# Reshaping a minibinder against a heptose phosphatase

An arginine stands out from a helix of D,D-heptose 1,7-bisphosphate phosphatase, from an unclassified Candidatus Omnitrophota bacterium. It offers a positive tip on a long hydrocarbon stem, and beside it runs a strand with a free edge. This surface is the target for a series of 81-residue minibinders.

Target sequence: MLNRKLLPLVVRTSPTGHFKKIVFLDRDGVINRFPGQSAYVTGLQDFHLIPGALRGIRRLADAGFEVNVISNQGCIARKLITPRALRGLTARMLTKVKKAGGRIQGVFYCPHQTSDQCFCKKPNTLLFKKALRGRKLDLSKVFFIGDSREDVEAAKRLGCRSLLVLSGRTRRRDLKKFEPKPDVVKKDLLEAARWIVQKRS

Starting binder: NDDNDPIINANGIRVEIVGVDDDGNVIIVVSEDDGADDDDEPEGDLYILSPRSFLLLLQAIASASSPLSMDDVRRIVARIQ

Co-folded model of the target and the binder:
């Protein structure tokens, strides 16, 4: 309750178009290296792109997908990074995406930790719905690429397709007992993007 | 502190300079200036502008006769580019 004044942080690159195909991406463990259990990306020194991530985003953009990032960033509530520093890091990421020929239309962060009892932290779907802006979309054409159980749960709650990548928190050995079951498992963002583009082309 | 952080507030618009890219373009985040603490601004639009386009945008914001909306800024940037 004390941190209910913290609002979702949003950075957009352009006005939304008339996209009918959307991919949501987690950030940590999908775009950039997973910082480790109980660790956070607190500045540019901790932010390292996963090989192939920018190419994956480009493939999605070239295929006509709107690409939005949805990420839990409880480091804000823990005061390990300021909102201004997170915006700066985000702008740097978006610049690299653009320079590689890709496009991310919006980045949506939950700034809360679990004890804040917010409504925006994944697996809650509030930030996904904010990115959708009330559009009535065929959810079979909407995908969420994440690296954790909470990501797959969020996709299930939203009713979109879930892709789990093994480039972050979840390892292949975790899959036997993994619930809820993802629709698709891929090595990383690039392979997930290839599958999505091939499936929806 | 943030004394070297160029935040520019004029006519209802907050411009935060977040860096310069390798090609010398200015990277900015633009949001509505609602009088809140600058560190707490929750939403913003990112632009990557040449130094000339950035100066033209600042001039247009500063010379406006009434408060601007985010849509006004988008139109100004589209015209400048």
């Amino acid at each position: 309750m004390l941190n209910r004044k913290l609002l979702p942080l949003v950075v957009r690159t352009s006005p939304t178009g008339h996209f009918k195909k959307i991919v949501f991406l987690d950030r940590d463990g999908v775009i950039n290296r997973f910082p480790g259990q109980s660790a956070y990306v607190t500045g540019l020194q901790d932010f390292h792109l996963i090989p192939g991530a920018l190419r994956g985003i480009r493939r999605l953009a070239d295929a006509g997908f709107e690409v939005n990032v949805i990420s839990n960033q409880g480091c804000i509530a823990r005061k390990l990074i300021t909102p201004r520093a997170l915006r700066g890091l985000t702008a740097r990421m978006l610049t690299k995406v653009k320079k590689a020929g890709g496009r991310i239309q919006g980045v949506f962060y939950c700034p809360h930790q679990t004890s804040d009892q917010c409504f925006c932290k994944k697996p809650n779907t509030l930030l996904f719905k904010k990115a959708l802006r009330g559009r009535k979309l065929d959810l079979s054409k909407v995908f969420f690429i994440g690296d954790s159980r909470e990501d797959v749960e969020a996709a299930k709650r939203l009713g979109c397709r879930s892709l789990l990548v093994l480039s972050g928190r979840t390892r292949r050995r975790d899959l036997k007992k993994f619930e809820p079951k993802p629709d698709v498992v891929k090595k990383d963002l690039l392979e997930a993007a290839r599958w999505i583009v091939q499936k929806r082309s | 502190n943030d004394d070297n952080d160029p935040i520019i507030n004029a006519n209802g618009i907050r411009v935060e300079i977040v860096g310069v890219d390798d090609d010398g373009n200015v990277i900015i985040v633009v949001s509505e200036d609602d009088g809140a603490d600058d560190d707490d601004e929750p939403e913003g639009d990112l632009y990557i502008l040449s130094p000339r386009s950035f100066l033209l945008l600042l001039q247009a914001i500063a010379s406006a006769s009434s408060p601007l909306s985010m849509d006004d800024v988008r139109r100004i940037v589209a015209r400048i580019q």

All structures and mutation effects here come from computer predictions, with nothing measured in a lab.

The arginine is the target's Arg87. At the start, it and neighboring Arg84 form salt bridges with binder Glu16, while the binder's fourth strand pairs with the target backbone at Val10 and Arg12. Each mutant is compared with the reference, the best design so far.

## Glu43 to tyrosine, Arg74 to tryptophan

Tyrosine in place of Glu43, with tryptophan in place of Arg74, is predicted to be harmful. In the reference, Glu43 on the fourth strand touches target Val10 and pairs with Lys130, while Arg74 on the second helix rests against target Pro15. The mutant cannot be placed reliably, and neither mutation can be blamed alone.

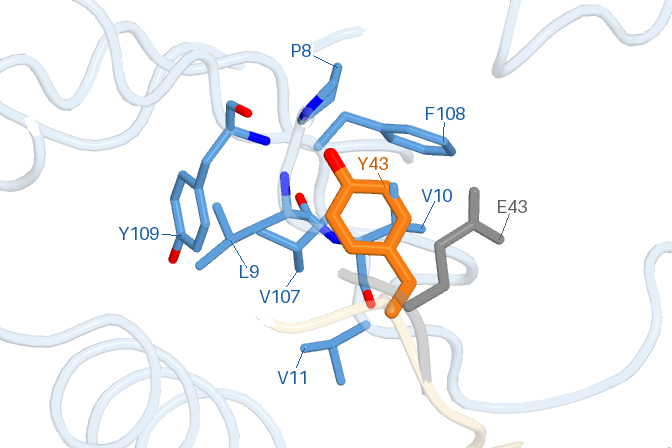
Tyrosine (orange) in place of Glu43 (gray), overlaid on the reference pose near target Val10, Val11 and Tyr109 (blue). Dashes in these pictures mark polar contacts in a single prediction; the description keeps to bonds found in a majority of the models.

## Ile7 to tryptophan, Asp38 to tyrosine

With tryptophan in place of Ile7 and tyrosine in place of Asp38, predicted affinity falls. Ile7 on the first strand lies against target Arg84, and loop residue Asp38 grazes target Arg87. No dependable pose emerges for the mutant, so the starting design remains the reference.

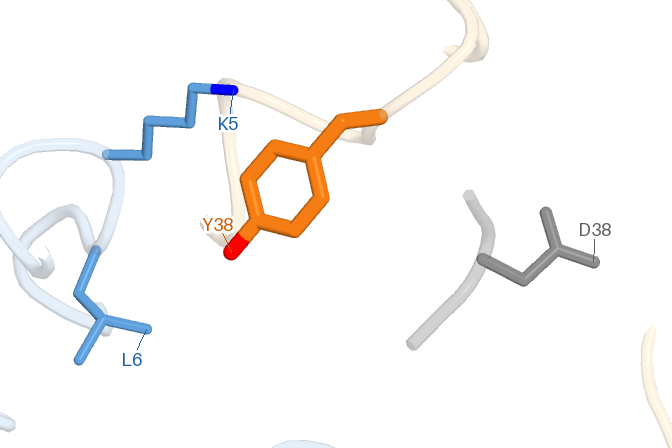
Tyrosine in place of Asp38, overlaid on the reference pose near target Lys5 and Leu6.

## Asp45 to glutamate

Glutamate in place of Asp45 makes the modelled interaction much stronger. The contacts do not explain why. Either side chain on the fourth strand only brushes target Arg12, and binder Asp22, Ile27 and Leu46 lose contacts with target Lys99, Thr95 and Val11, respectively. This mutant becomes the reference.

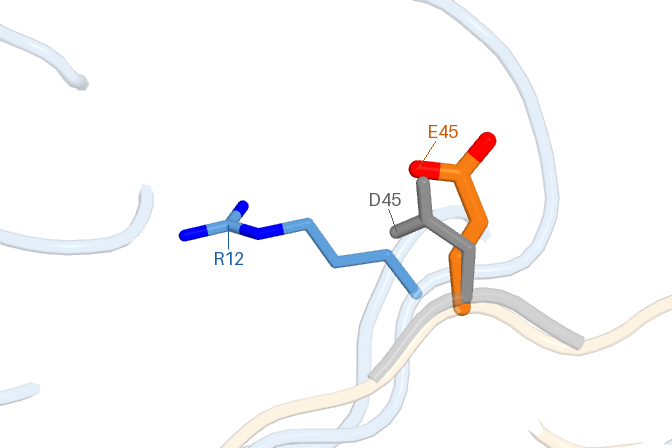
Glutamate in place of Asp45, beside target Arg12.

## Ile48 to serine

Serine in place of Ile48 is predicted to be severely damaging. Isoleucine on the fourth strand sits against target Thr95, whereas serine makes no lasting contact. Binder Ile7 also leaves target Arg84. A small polar group probably cannot replace that nonpolar packing, and Ile48 stays.

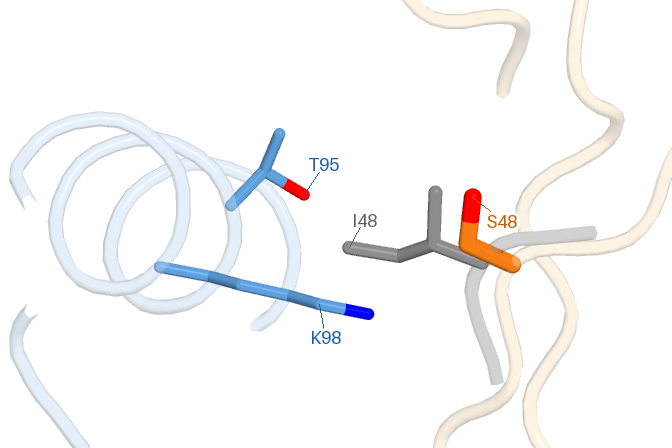
Serine in place of Ile48, near target Thr95 and Lys98.

## Pro42 to arginine

Arginine in place of Pro42 weakens the modelled interaction. This loop position keeps its backbone hydrogen bond with target Val10, but gives up packing against Leu7 and brings positive charge near Arg87. Binder Glu41 also loses its hydrogen bond to that arginine. Repulsion and lost packing may both contribute, and proline is retained.

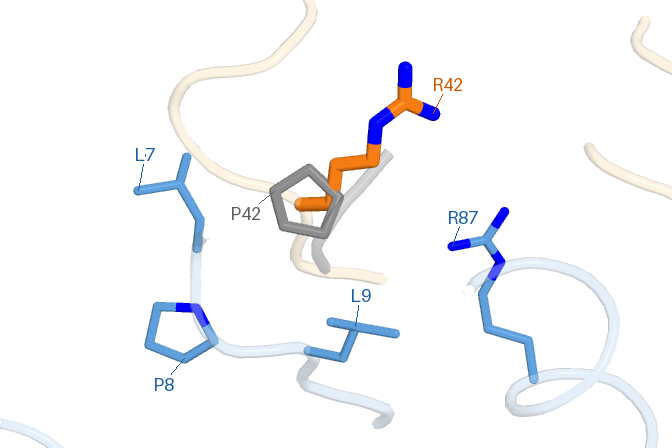
Arginine in place of Pro42, with target Leu7, Leu9 and Arg87.

## Asp21 to glutamine

With glutamine in place of Asp21, predicted affinity falls sharply. The aspartate, on the second strand, only skims target Arg92 and Thr95, and the mutant has no trustworthy pose. Losing negative charge near an arginine could matter, but such faint contacts hardly explain so large an effect. The mutation is dropped.

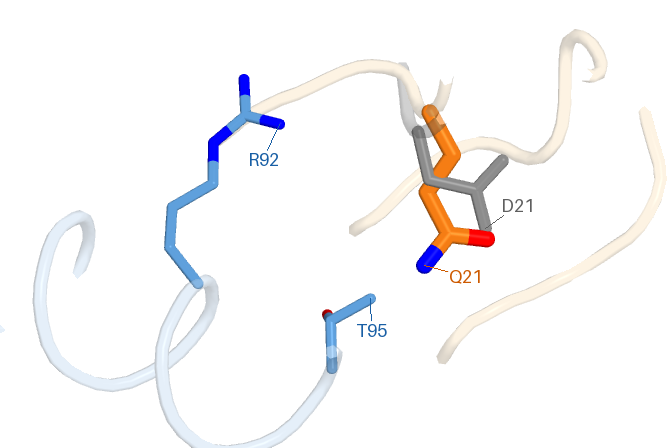
Glutamine in place of Asp21, overlaid on the reference pose near target Arg92 and Thr95.

## Asp5 to isoleucine, Asp22 to tyrosine

Isoleucine in place of Asp5 and tyrosine in place of Asp22 are together predicted to be highly deleterious. These loop aspartates lightly touch target Arg84 and Lys99, respectively, so charge attraction may be lost. The mutant's placement is too uncertain to say more, and both aspartates stay.

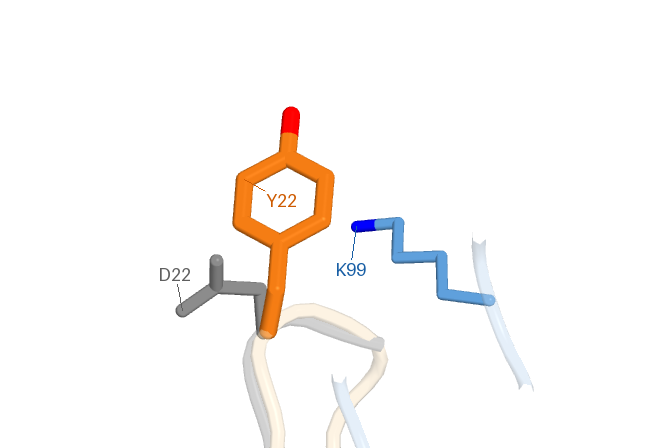
Tyrosine in place of Asp22, overlaid on the reference pose near target Lys99.

## Val29 to phenylalanine

Phenylalanine in place of Val29 is predicted to be beneficial. From the third strand, valine scarcely reaches target Arg87 and Ala91, while the ring packs against Val11 and Arg87. It plausibly fills space between the target's strand and helix, outweighing the contacts that binder Ile7 and Val18 lose with target Arg84 and Gly88. Phe29 joins the reference.

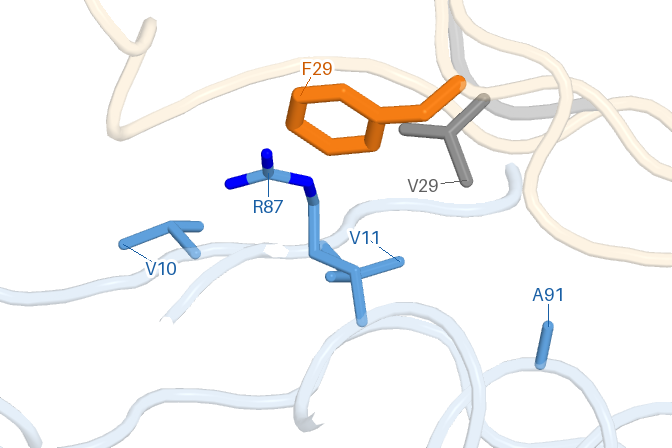
Phenylalanine in place of Val29, among target Val11, Arg87 and Ala91.

## Glu41 and Gly44 to valine

With valine in place of both Glu41 and Gly44, predicted affinity rises. Loop position 41 loses its backbone hydrogen bond to target Arg87. Val44 preserves the strand pairing and adds packing against target Val11 and Arg87. Elsewhere, binder Phe29 reaches target Ala91, and binder Asp34 and Asp38 gain salt bridges with target Arg4 and Arg84.

Valine suits strands and supplies nonpolar surface that glycine lacks, but neither mutation is tested alone. Both are carried forward.

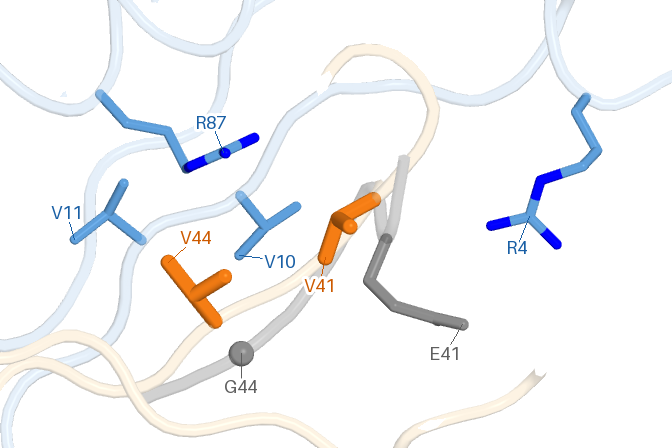
Valines in place of Gly44 and Glu41, with target Arg4, Val10, Val11 and Arg87.

## Arg14 to tyrosine, Ile27 to leucine

Tyrosine in place of Arg14, with leucine in place of Ile27, is predicted to be damaging. The pair removes a second-strand positive charge near target Arg87 and adds third-strand packing on target Ala91. However, binder Asp38 and Asp39 lose contacts with target Pro83, Arg84 and Arg87, which may cost more. Neither mutation is kept.

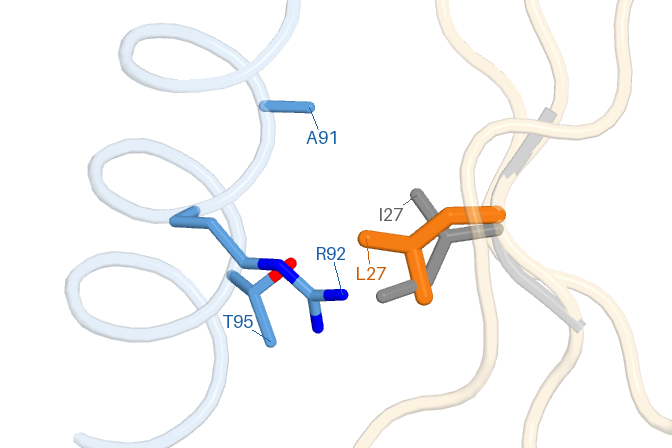
Leucine in place of Ile27, near target Ala91, Arg92 and Thr95.

## Ser66 to glycine

Glycine in place of Ser66 is predicted to be neutral. This loop position has no persistent contact with the target in either form, and the reference is unchanged.

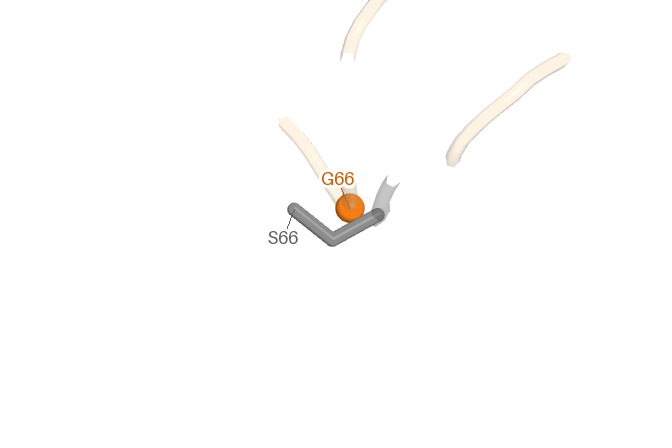
Glycine in place of Ser66, with no target residue close enough to show.

## Phe29 to threonine

Threonine in place of Phe29 lowers predicted affinity. The ring's packing against target Val11, Arg87 and Ala91 disappears, and new contacts from binder Glu16, Val18 and Ile27 apparently do not compensate. Like valine, threonine seems too short for this space. Phe29 stays.

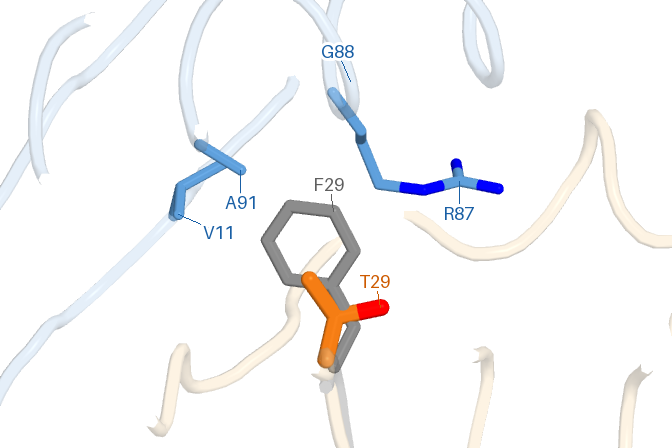
Threonine in place of Phe29, with target Val11, Arg87 and Ala91.

## Pro42 to phenylalanine

Phenylalanine in place of Pro42 is predicted to be tolerated, with no clear gain. It keeps proline's contacts with target Leu7 and Val10 and adds Leu9, while other binder contacts with target Arg4 and Arg12 fall away. Set beside the arginine mutant, this suggests a preference for nonpolar side chains here. The reference keeps proline.

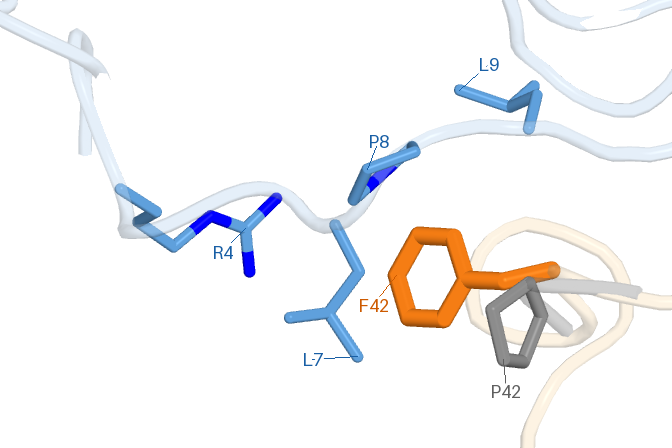
Phenylalanine in place of Pro42, near target Arg4, Leu7 and Leu9.

## Leu46 to glutamine

With glutamine in place of Leu46, the modelled interaction gets weaker. This fourth-strand position still bonds to the backbone of target Arg12 and touches Ala91 and Leu94, though binder Asp34 and Asp40 let go of target Arg4. A polar amide probably suits those nonpolar neighbors poorly. Leucine is retained.

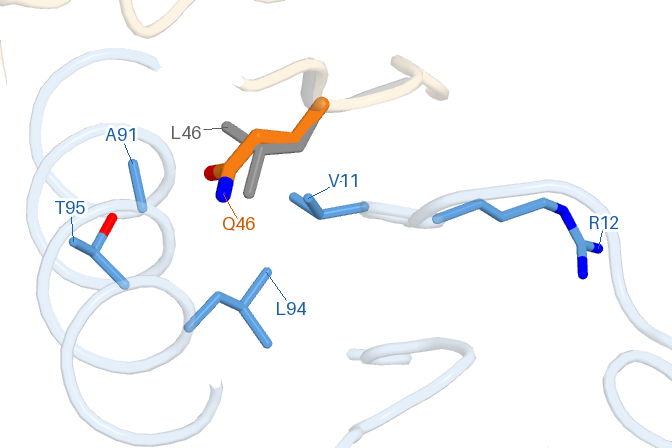
Glutamine in place of Leu46, among target Arg12, Ala91 and Leu94.

## Tyr47 to phenylalanine

Phenylalanine in place of Tyr47 leaves predicted affinity about the same. Either ring on the fourth strand just grazes target Ser14, so the hydroxyl seems dispensable. Binder Glu45 gains packing against target Arg12, but the mutation is not adopted.

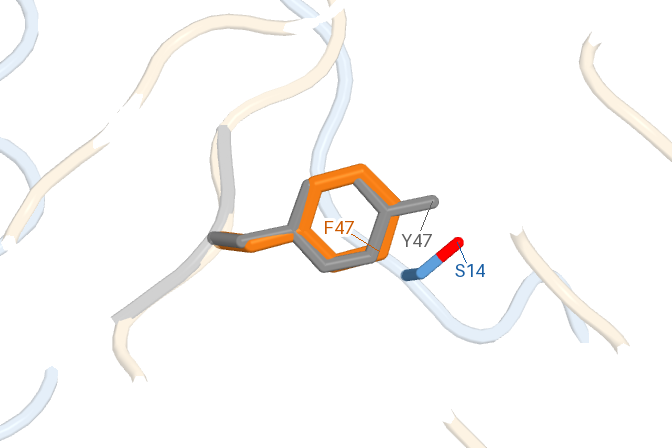
Phenylalanine in place of Tyr47, beside target Ser14.

## Glu16 to aspartate

Aspartate in place of Glu16 is predicted to be deleterious. From the second strand, glutamate forms salt bridges with target Arg84 and Arg87, while aspartate holds neither. The charge is identical, so the shorter reach is the likely cause. Glu16 remains.

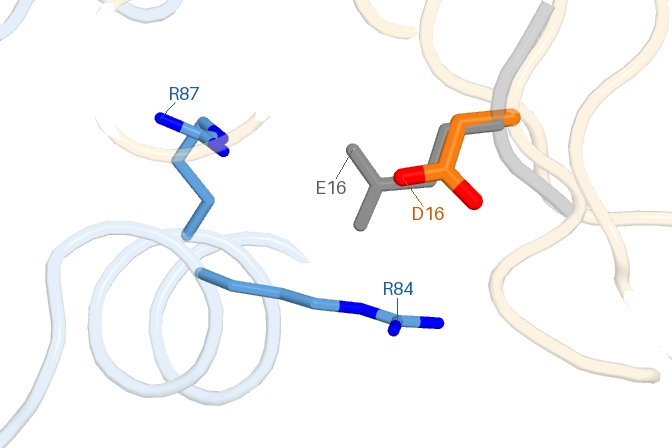
Aspartate in place of Glu16, with target Arg84 and Arg87.

## Asp21 to serine, Arg74 to alanine

Serine in place of Asp21, with alanine in place of Arg74, is predicted to be harmful. Position 21 still brushes target Thr95, and position 74 goes from no stable contact to grazing target Pro15. Elsewhere, binder Phe29 leaves target Val11 and links to target Arg4 vanish. The earlier glutamine result makes losing Asp21 a suspect, but this pair cannot settle that. The reference stands.

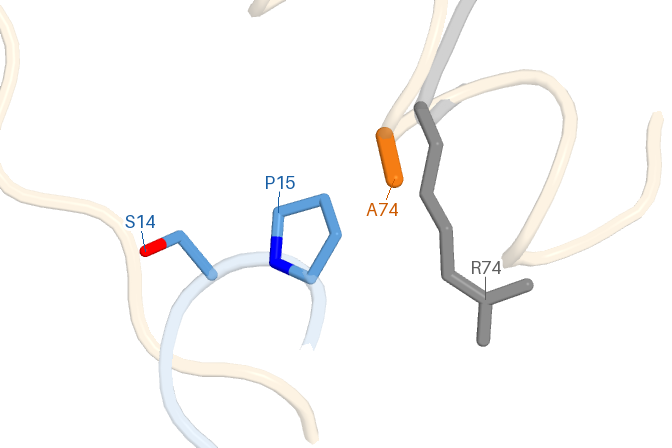
Alanine in place of Arg74, near target Ser14 and Pro15.

## Ile27 to asparagine

Asparagine in place of Ile27 is predicted to be harmless, though no better. Isoleucine only skims target Ala91 and Thr95, and asparagine only Thr95, suggesting a peripheral position. Binder Asp22 loses its salt bridge with target Lys99 at no evident cost. Ile27 stays.

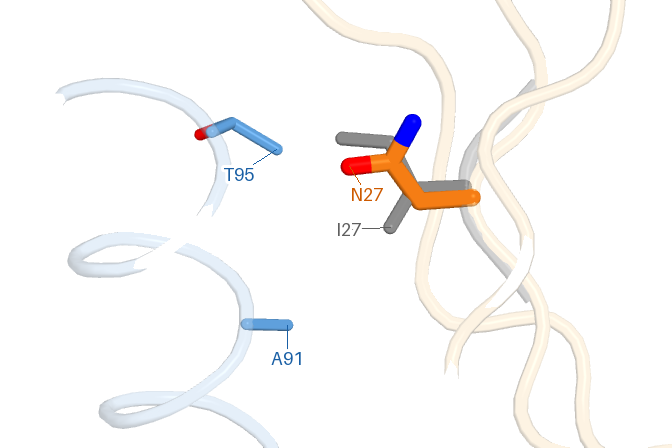
Asparagine in place of Ile27, near target Ala91 and Thr95.

## The resulting design

The best design carries glutamate in place of Asp45, phenylalanine in place of Val29, and valine in place of both Glu41 and Gly44. Its modelled interaction is much stronger than the starting binder's, and its interface is predicted with confidence.

Final binder: NDDNDPIINANGIRVEIVGVDDDGNVIIFVSEDDGADDDDVPEVELYILSPRSFLLLLQAIASASSPLSMDDVRRIVARIQ

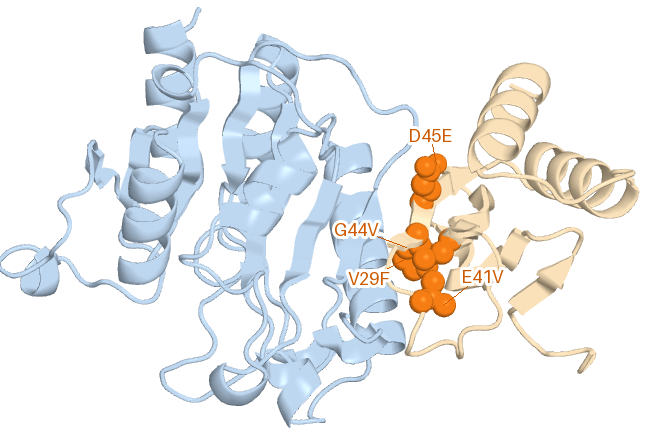
The final complex, with the target pale blue, the binder pale orange and the mutated side chains as orange spheres.

## What this target wants

The predictions favor a binder strand that pairs with target Val10 and Arg12 and carries nonpolar side chains. Binder Val44 meets target Val11 and Arg87, Leu46 covers target Ala91 and Leu94, and Ile48 rests on target Thr95. Nearby, they favor a large ring at binder position 29 and a nonpolar residue at 42, against target Leu7.

Around this core, the predictions favor acidic side chains with enough reach, notably binder Glu16 facing target Arg84 and Arg87. Binder Asp21 and Glu45 are also preferred, although their contacts do not show why. The changes to avoid, by these predictions, are shortening the side chain at 16 or 29, putting a polar one at 46 or 48, removing the acid at 21, and adding positive charge at 42.